Redesigning a minibinder for an antibiotic biosynthesis monooxygenase

The target is an antibiotic biosynthesis monooxygenase from a Verrucomicrobiota bacterium.

Target sequence: MNPLLSQIRGQLPNETVPFGLLFQAKIIEGKRAAFIDAAHAAQEATEKEPGNIFYRFFWDAQDPLQYVLLEAWQDFGALVSHFETSHFSRFGEEVQSLREGSPTVEVLLDL

Starting minibinder: SADEEFYRRMIRALRRVAAGDPAAVEEIRRLIRELGEGGGEAQVEFAERLLRSLYREATREEPDPKRLRLLVKALAAVVQYLREKRMARLAQ

Predicted complex (target, then binder):
Amino acid sequence: MNPLLSQIRGQLPNETVPFGLLFQAKIIEGKRAAFIDAAHAAQEATEKEPGNIFYRFFWDAQDPLQYVLLEAWQDFGALVSHFETSHFSRFGEEVQSLREGSPTVEVLLDL
Amino acid sequence: SADEEFYRRMIRALRRVAAGDPAAVEEIRRLIRELGEGGGEAQVEFAERLLRSLYREATREEPDPKRLRLLVKALAAVVQYLREKRMARLAQ
Repeated sequence: MNPLLSQIRGQLPNETVPFGLLFQAKIIEGKRAAFIDAAHAAQEATEKEPGNIFYRFFWDAQDPLQYVLLEAWQDFGALVSHFETSHFSRFGEEVQSLREGSPTVEVLLDL
Repeated sequence: SADEEFYRRMIRALRRVAAGDPAAVEEIRRLIRELGEGGGEAQVEFAERLLRSLYREATREEPDPKRLRLLVKALAAVVQYLREKRMARLAQ
């Protein structure tokens, strides 16, 4: 299993609960336009996935190079399916050279 | 701008929710439902879950400030999305 999927799974009580993910990362100066193009493509493709509730990038109000990606999924299986899509792999490849380091992730659960 | 004013008013109300104000909860709930009219049922439900989680945390005996900030950030993002979609629908 992908290490990120394992990390997320370990924070869920089971595979059937809906959950959110909040990713945060910083974009390399000068790469914002390229990132916006990649993010728009990822949003369009991901919102068509049946198990996706929400998938959208936002800029931080205080840092124009800091972004937030907020996701919501019906269940863990939907996220696994998302990781198997070609548009997920493409986005990962496109943005790897645009970010400063790796994104942080927080799991959001409705208790 | 109108967008900046909306954001400030929304954030102030969300911070009141994070402080445990039930009137602010009702204010945000009405906003979510109004913005989601004619679309986004799953996104409205997600926003309502976030609001519920935020208020539940805010009213715990010892609320976690990091979790409160995270939930405010997430809910603000969804509300902005709902507003963007409503504006697009009204422009048609």

Nothing here rests on measurement; every structure and every effect on binding is predicted.

With Q43F+R49E, affinity for the target will probably fall far below that of the starting design. Binder Gln43 originally hydrogen-bonds to the backbone of target Ile53, and binder Arg49 rests against target Pro18. Phenylalanine cannot make that bond and glutamate reverses the charge, but the mutant has no reliable modelled position on the target, so the cause is uncertain.

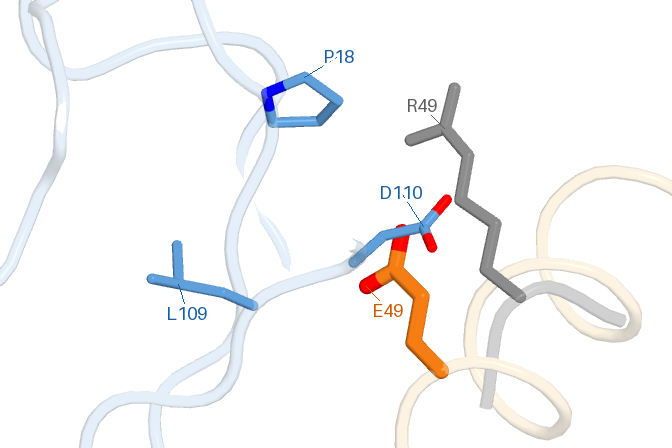
R49E near target Pro18, Leu109 and Asp110, with the old side chain gray, the new one orange and the target's residues blue. The close-ups each come from a single predicted structure, whose polar contacts are dashed; the text follows the consensus of the predictions, so the two can differ.

One would expect Q43R+A74G to bind more weakly than the starting design. Binder Arg43 keeps the bond to target Ile53, but Gly74 only grazes target Leu70, where alanine sat snugly, and binder Arg67 loses a hydrogen bond. Glycine removes a methyl group and tends to loosen helices, which may contribute.

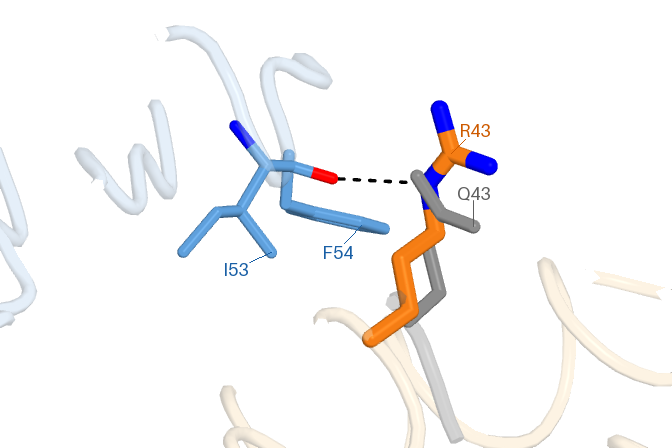
Q43R beside target Ile53 and Phe54.

The binder with R49K+L70F should bind far less avidly than the starting design. Binder Leu70 lies against target Leu22, Glu106 and Leu108, where phenylalanine may fit poorly, while lysine could disturb position 49's contact with target Pro18. No dependable complex emerges to support either idea.

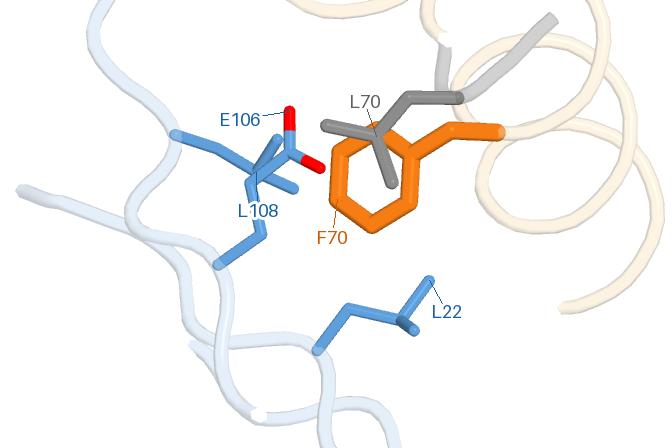
L70F with target Leu22, Glu106 and Leu108.

With K66E+L70H, affinity will probably increase. Binder His70 still touches target Leu22 and Glu106, and adds hydrogen bonds to target Gln24 and Glu106, suggesting that this partly polar patch suits a polar ring. Position 66 gives up its salt bridge to target Glu106, but binder Arg67 takes that role, releasing the backbone of target Leu109. This mutant becomes the working design, on which further replacements are made.

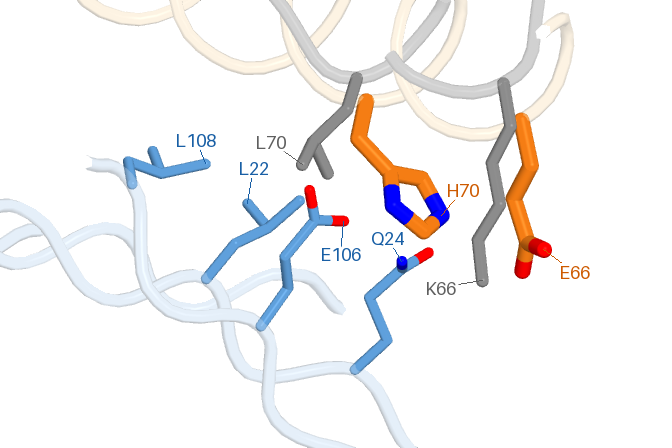
K66E+L70H with target Leu22, Gln24, Glu106 and Leu108.

One would expect Q43I+A77W to bind much more weakly than the working design. Binder Ile43 trades the hydrogen bond to target Ile53 for contact with target Phe54. Binder Trp77 reaches target Val68 as well as Phe58, but binder Phe46 parts from target Phe54, and binder His70 from target Leu22. The large ring may hold its neighbours away from the surface.

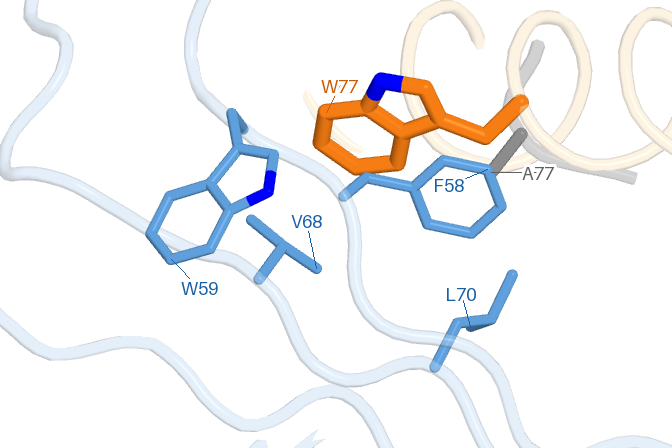
A77W with target Phe58, Trp59, Val68 and Leu70.

The L50V+A74I mutant should bind far less avidly than the working design. Beforehand, binder Leu50 touches target Leu111 and binder Ala74 touches target Leu70; afterwards, the binder cannot be placed with confidence. Both new side chains branch close to the backbone, which helices tend to dislike, and isoleucine may overfill alanine's space.

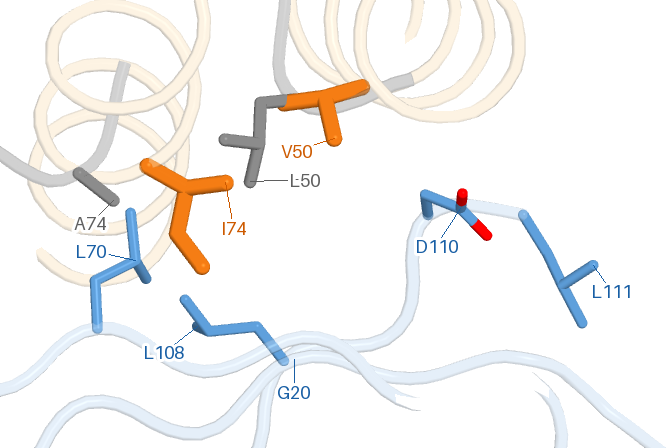
L50V+A74I with target Leu70, Leu108 and Leu111.

With F46L+A74V, affinity will probably drop sharply. Binder Phe46 spans a hydrophobic patch formed by target Phe54, Leu70, Ala72 and Leu111, and leucine may cover it less well, though the new contacts are too uncertain to read. Glycine, isoleucine and valine at binder position 74 all appear in weaker mutants, hinting that alanine's size suits it, although none is tested alone.

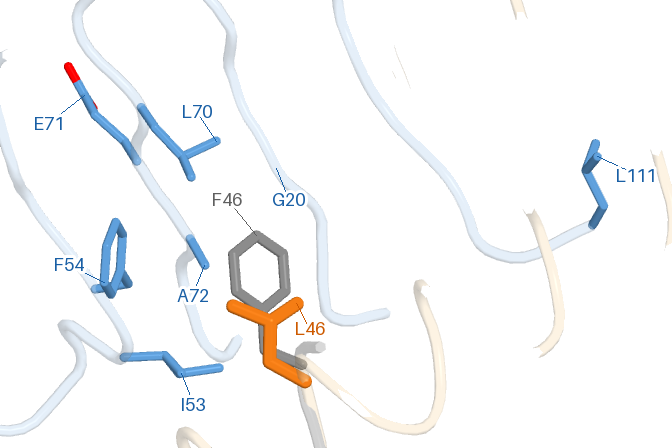
F46L with target Phe54, Leu70, Ala72 and Leu111.

One would expect Y81W+E84R to hold the target more weakly than the working design does. Binder Trp81 meets target Phe54 and Arg56, just as tyrosine did. Binder Glu84 only brushes target Arg56, and Arg84 finds no lasting partner. Putting a positive charge near that target arginine may be the cost.

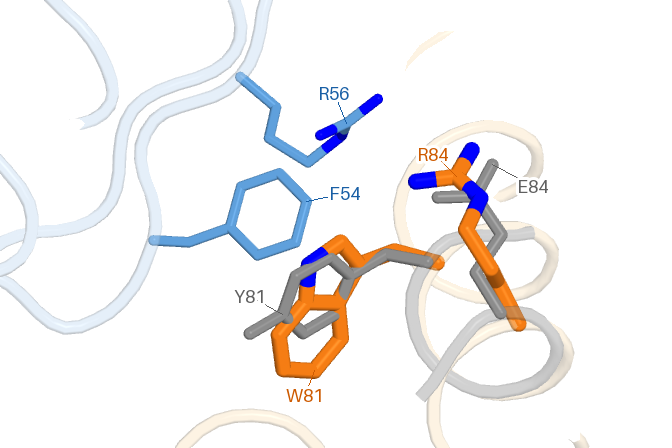
Y81W+E84R beside target Phe54 and Arg56.

The binder carrying R49Q+L71A should bind much less avidly than the working design. Binder Arg49 lies along target Leu111 and hydrogen-bonds to its backbone, whereas the shorter glutamine only touches target Asp110. Binder Ala71 loses leucine's faint contact with target Leu108. The missing bond may matter, as may the loss of hydrophobic bulk.

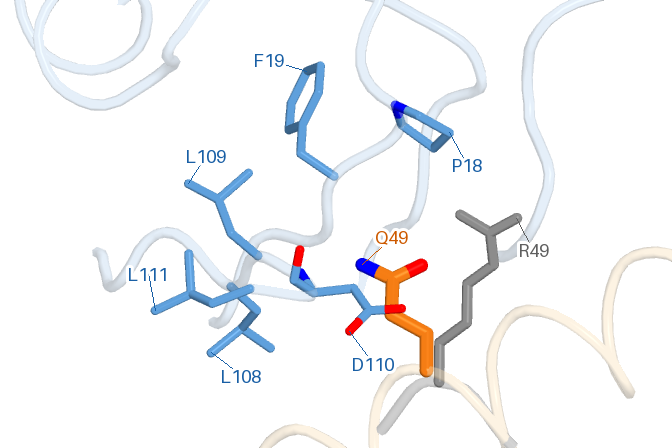
R49Q with target Pro18, Asp110 and Leu111.

With I11M+F46I, affinity will probably rise. Binder position 11 makes no persistent target contact before or after. Binder Ile46 keeps target Phe54 but exchanges Leu70, Ala72 and Leu111 for Arg56 and Phe58, and the whole binder shifts. Its Tyr7 now reaches target Gln62 and its Gln43 meets target Phe58, while its Gln43 and Lys73 lose their hydrogen bonds. The smaller side chain at 46 plausibly allows a better seating, though Met11 could act from within the binder. Both replacements join the working design.

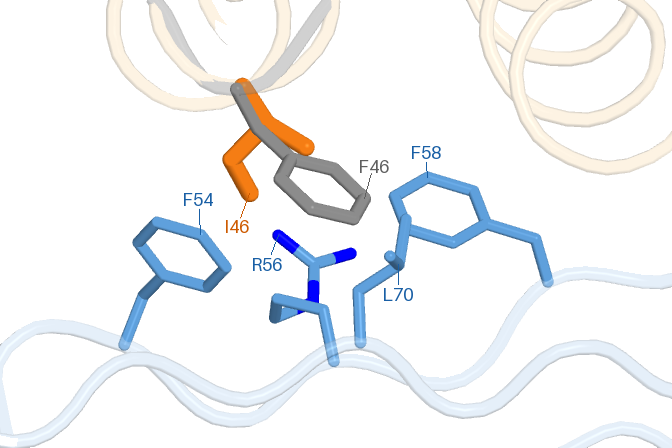
F46I with target Phe54, Arg56, Phe58 and Leu70, the old binder superimposed on the new pose.

One would expect S53R+E66G to bind far more weakly than this updated working design. The old contacts are slight, binder Ser53 with target Asp110 and Leu111 and binder Glu66 with target Glu106, so they do not explain the result. With no trustworthy complex for the mutant, arginine's bulk and glycine's flexibility remain guesses.

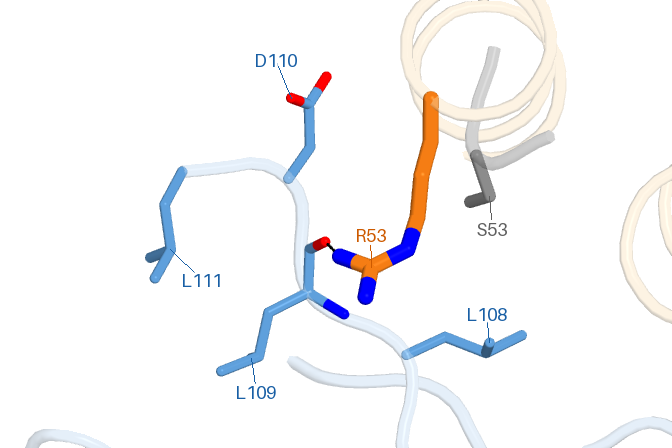
S53R beside target Leu108, Leu109, Asp110 and Leu111.

The R67L+A77I mutant should bind much less avidly than the working design. Binder Arg67 forms a salt bridge with target Glu106 and a hydrogen bond to the backbone of target Val107, and leucine's side chain can do neither. Isoleucine may also crowd target Asp60 and Val68, where binder Ala77 fits. The mutant's own placement is unresolved.

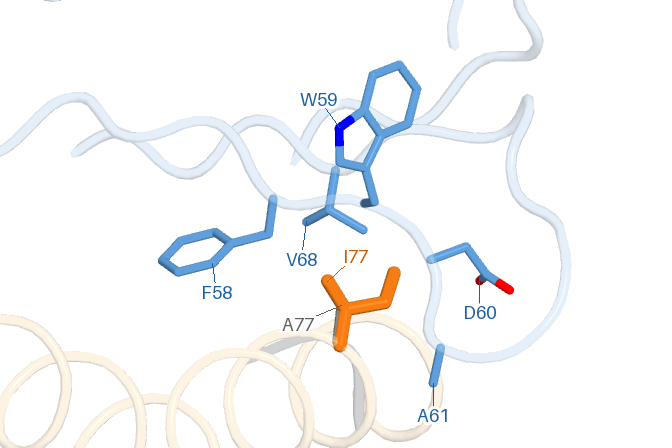
A77I with target Phe58, Asp60 and Val68, the mutant superimposed on the earlier design's pose.

With Y7L+L71F, affinity will probably stay about where it is. Binder Leu7 keeps target Gln62 but loses Ala61, while binder Phe71 adds target Leu22 to its contact with Leu108. Elsewhere, binder Lys73 gains a salt bridge to target Asp60 and binder Leu50 leaves target Leu111. Gains and losses seem to cancel, and neither replacement is kept.

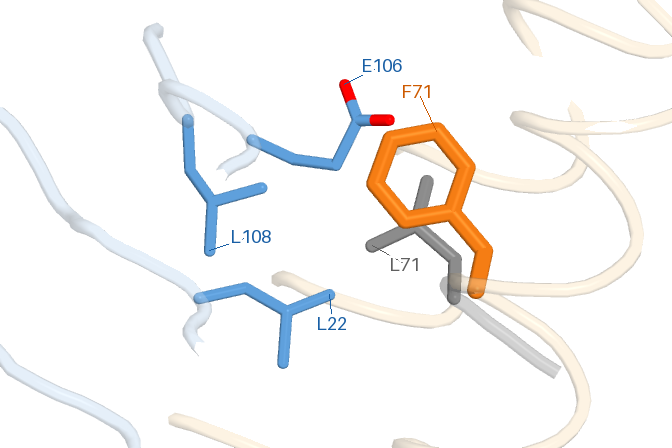
L71F with target Leu22, Glu106 and Leu108.

One would expect Q43E+S53I to bind more tightly than the working design. Binder Glu43 retains glutamine's contact with target Phe58 and adds a salt bridge to target Arg56. Binder Ile53 settles against target Leu108, whereas serine only skimmed the end of the target chain. The binder's own Arg56 and Lys73 also gain hydrogen bonds, to target Leu109 and Gln66 respectively. Charge pairing and hydrophobic packing may both help, and both replacements are carried forward.

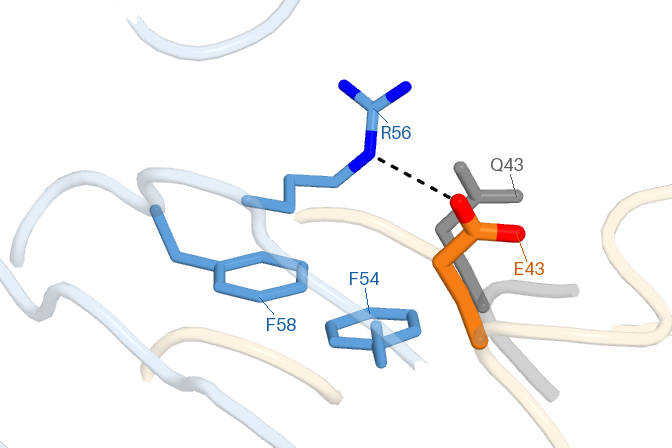
Q43E with target Phe54, Arg56 and Phe58.

The binder with I46F+K73L should bind far less avidly than the new working design. The restored Phe46 reaches target Gly20 and Ala72 in addition to Phe54 and Leu70, but the binder moves and its Tyr7 leaves target Ala61 and Gln62. Binder Leu73 cannot keep lysine's hydrogen bond to target Gln66. The ring may favor the earlier seating, with the lost bond adding to the cost.

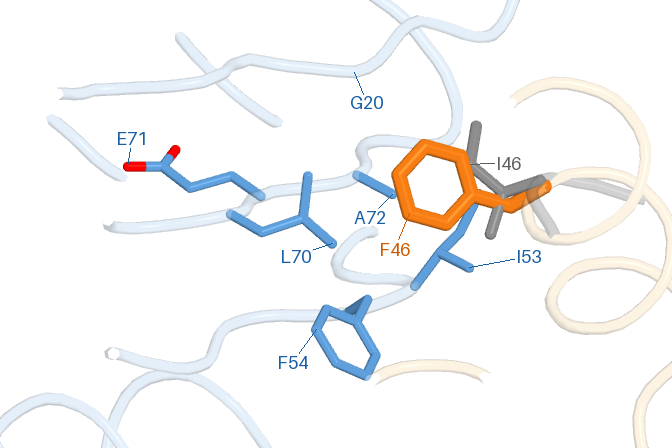
I46F with target Gly20, Phe54, Leu70 and Ala72, the old binder superimposed on the new pose.

With I53W+Y81I, affinity will probably decrease steeply. Tryptophan may be too large for the spot that binder Ile53 fills against target Leu108, and isoleucine removes the ring that binder Tyr81 lays against target Phe58. No convincing bound arrangement is found, so both explanations are tentative.

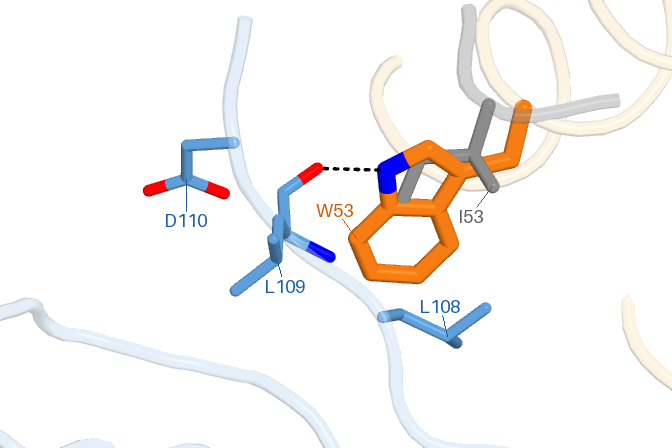
I53W beside target Leu108, Leu109 and Asp110.

The best design overall carries I11M+Q43E+F46I+S53I+K66E+L70H. It is predicted to bind far better than the starting design, and its interface is modelled with confidence.

Final sequence: SADEEFYRRMMRALRRVAAGDPAAVEEIRRLIRELGEGGGEAEVEIAERLLRILYREATREEPDPERLRHLVKALAAVVQYLREKRMARLAQ

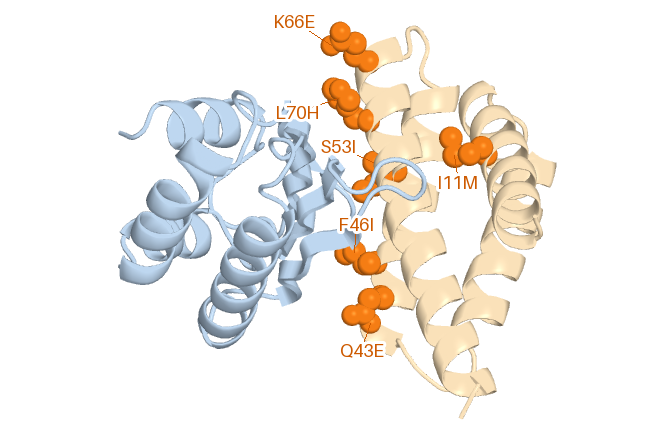
The final complex, with the target pale blue, the binder pale orange and side chains that differ from the start as orange spheres.

The predictions favor a binder that lays its third and fourth helices across the target's strands, with closely fitted hydrophobic side chains in the middle. Binder Ile46 meets target Phe54 and Leu70, binder Leu50 also meets target Leu70, and binder Ile53 covers target Leu108. The binder's small Ala74 and Ala77 sit against target Val68, and its Val78 and Tyr81 against target Phe58.

Around that centre, they favor matched polar partners: an acid at binder position 43 for target Arg56, arginine at 67 and histidine at 70 for target Glu106, and lysine at 73 for target Gln66.

They argue against enlarging binder positions 74 or 77, putting glycine in the fourth helix, placing arginine or tryptophan at 53, using phenylalanine at 46 or 70, and giving up Arg49, Arg67 or Tyr81. Because every mutant changes two residues, each single-position preference remains an inference.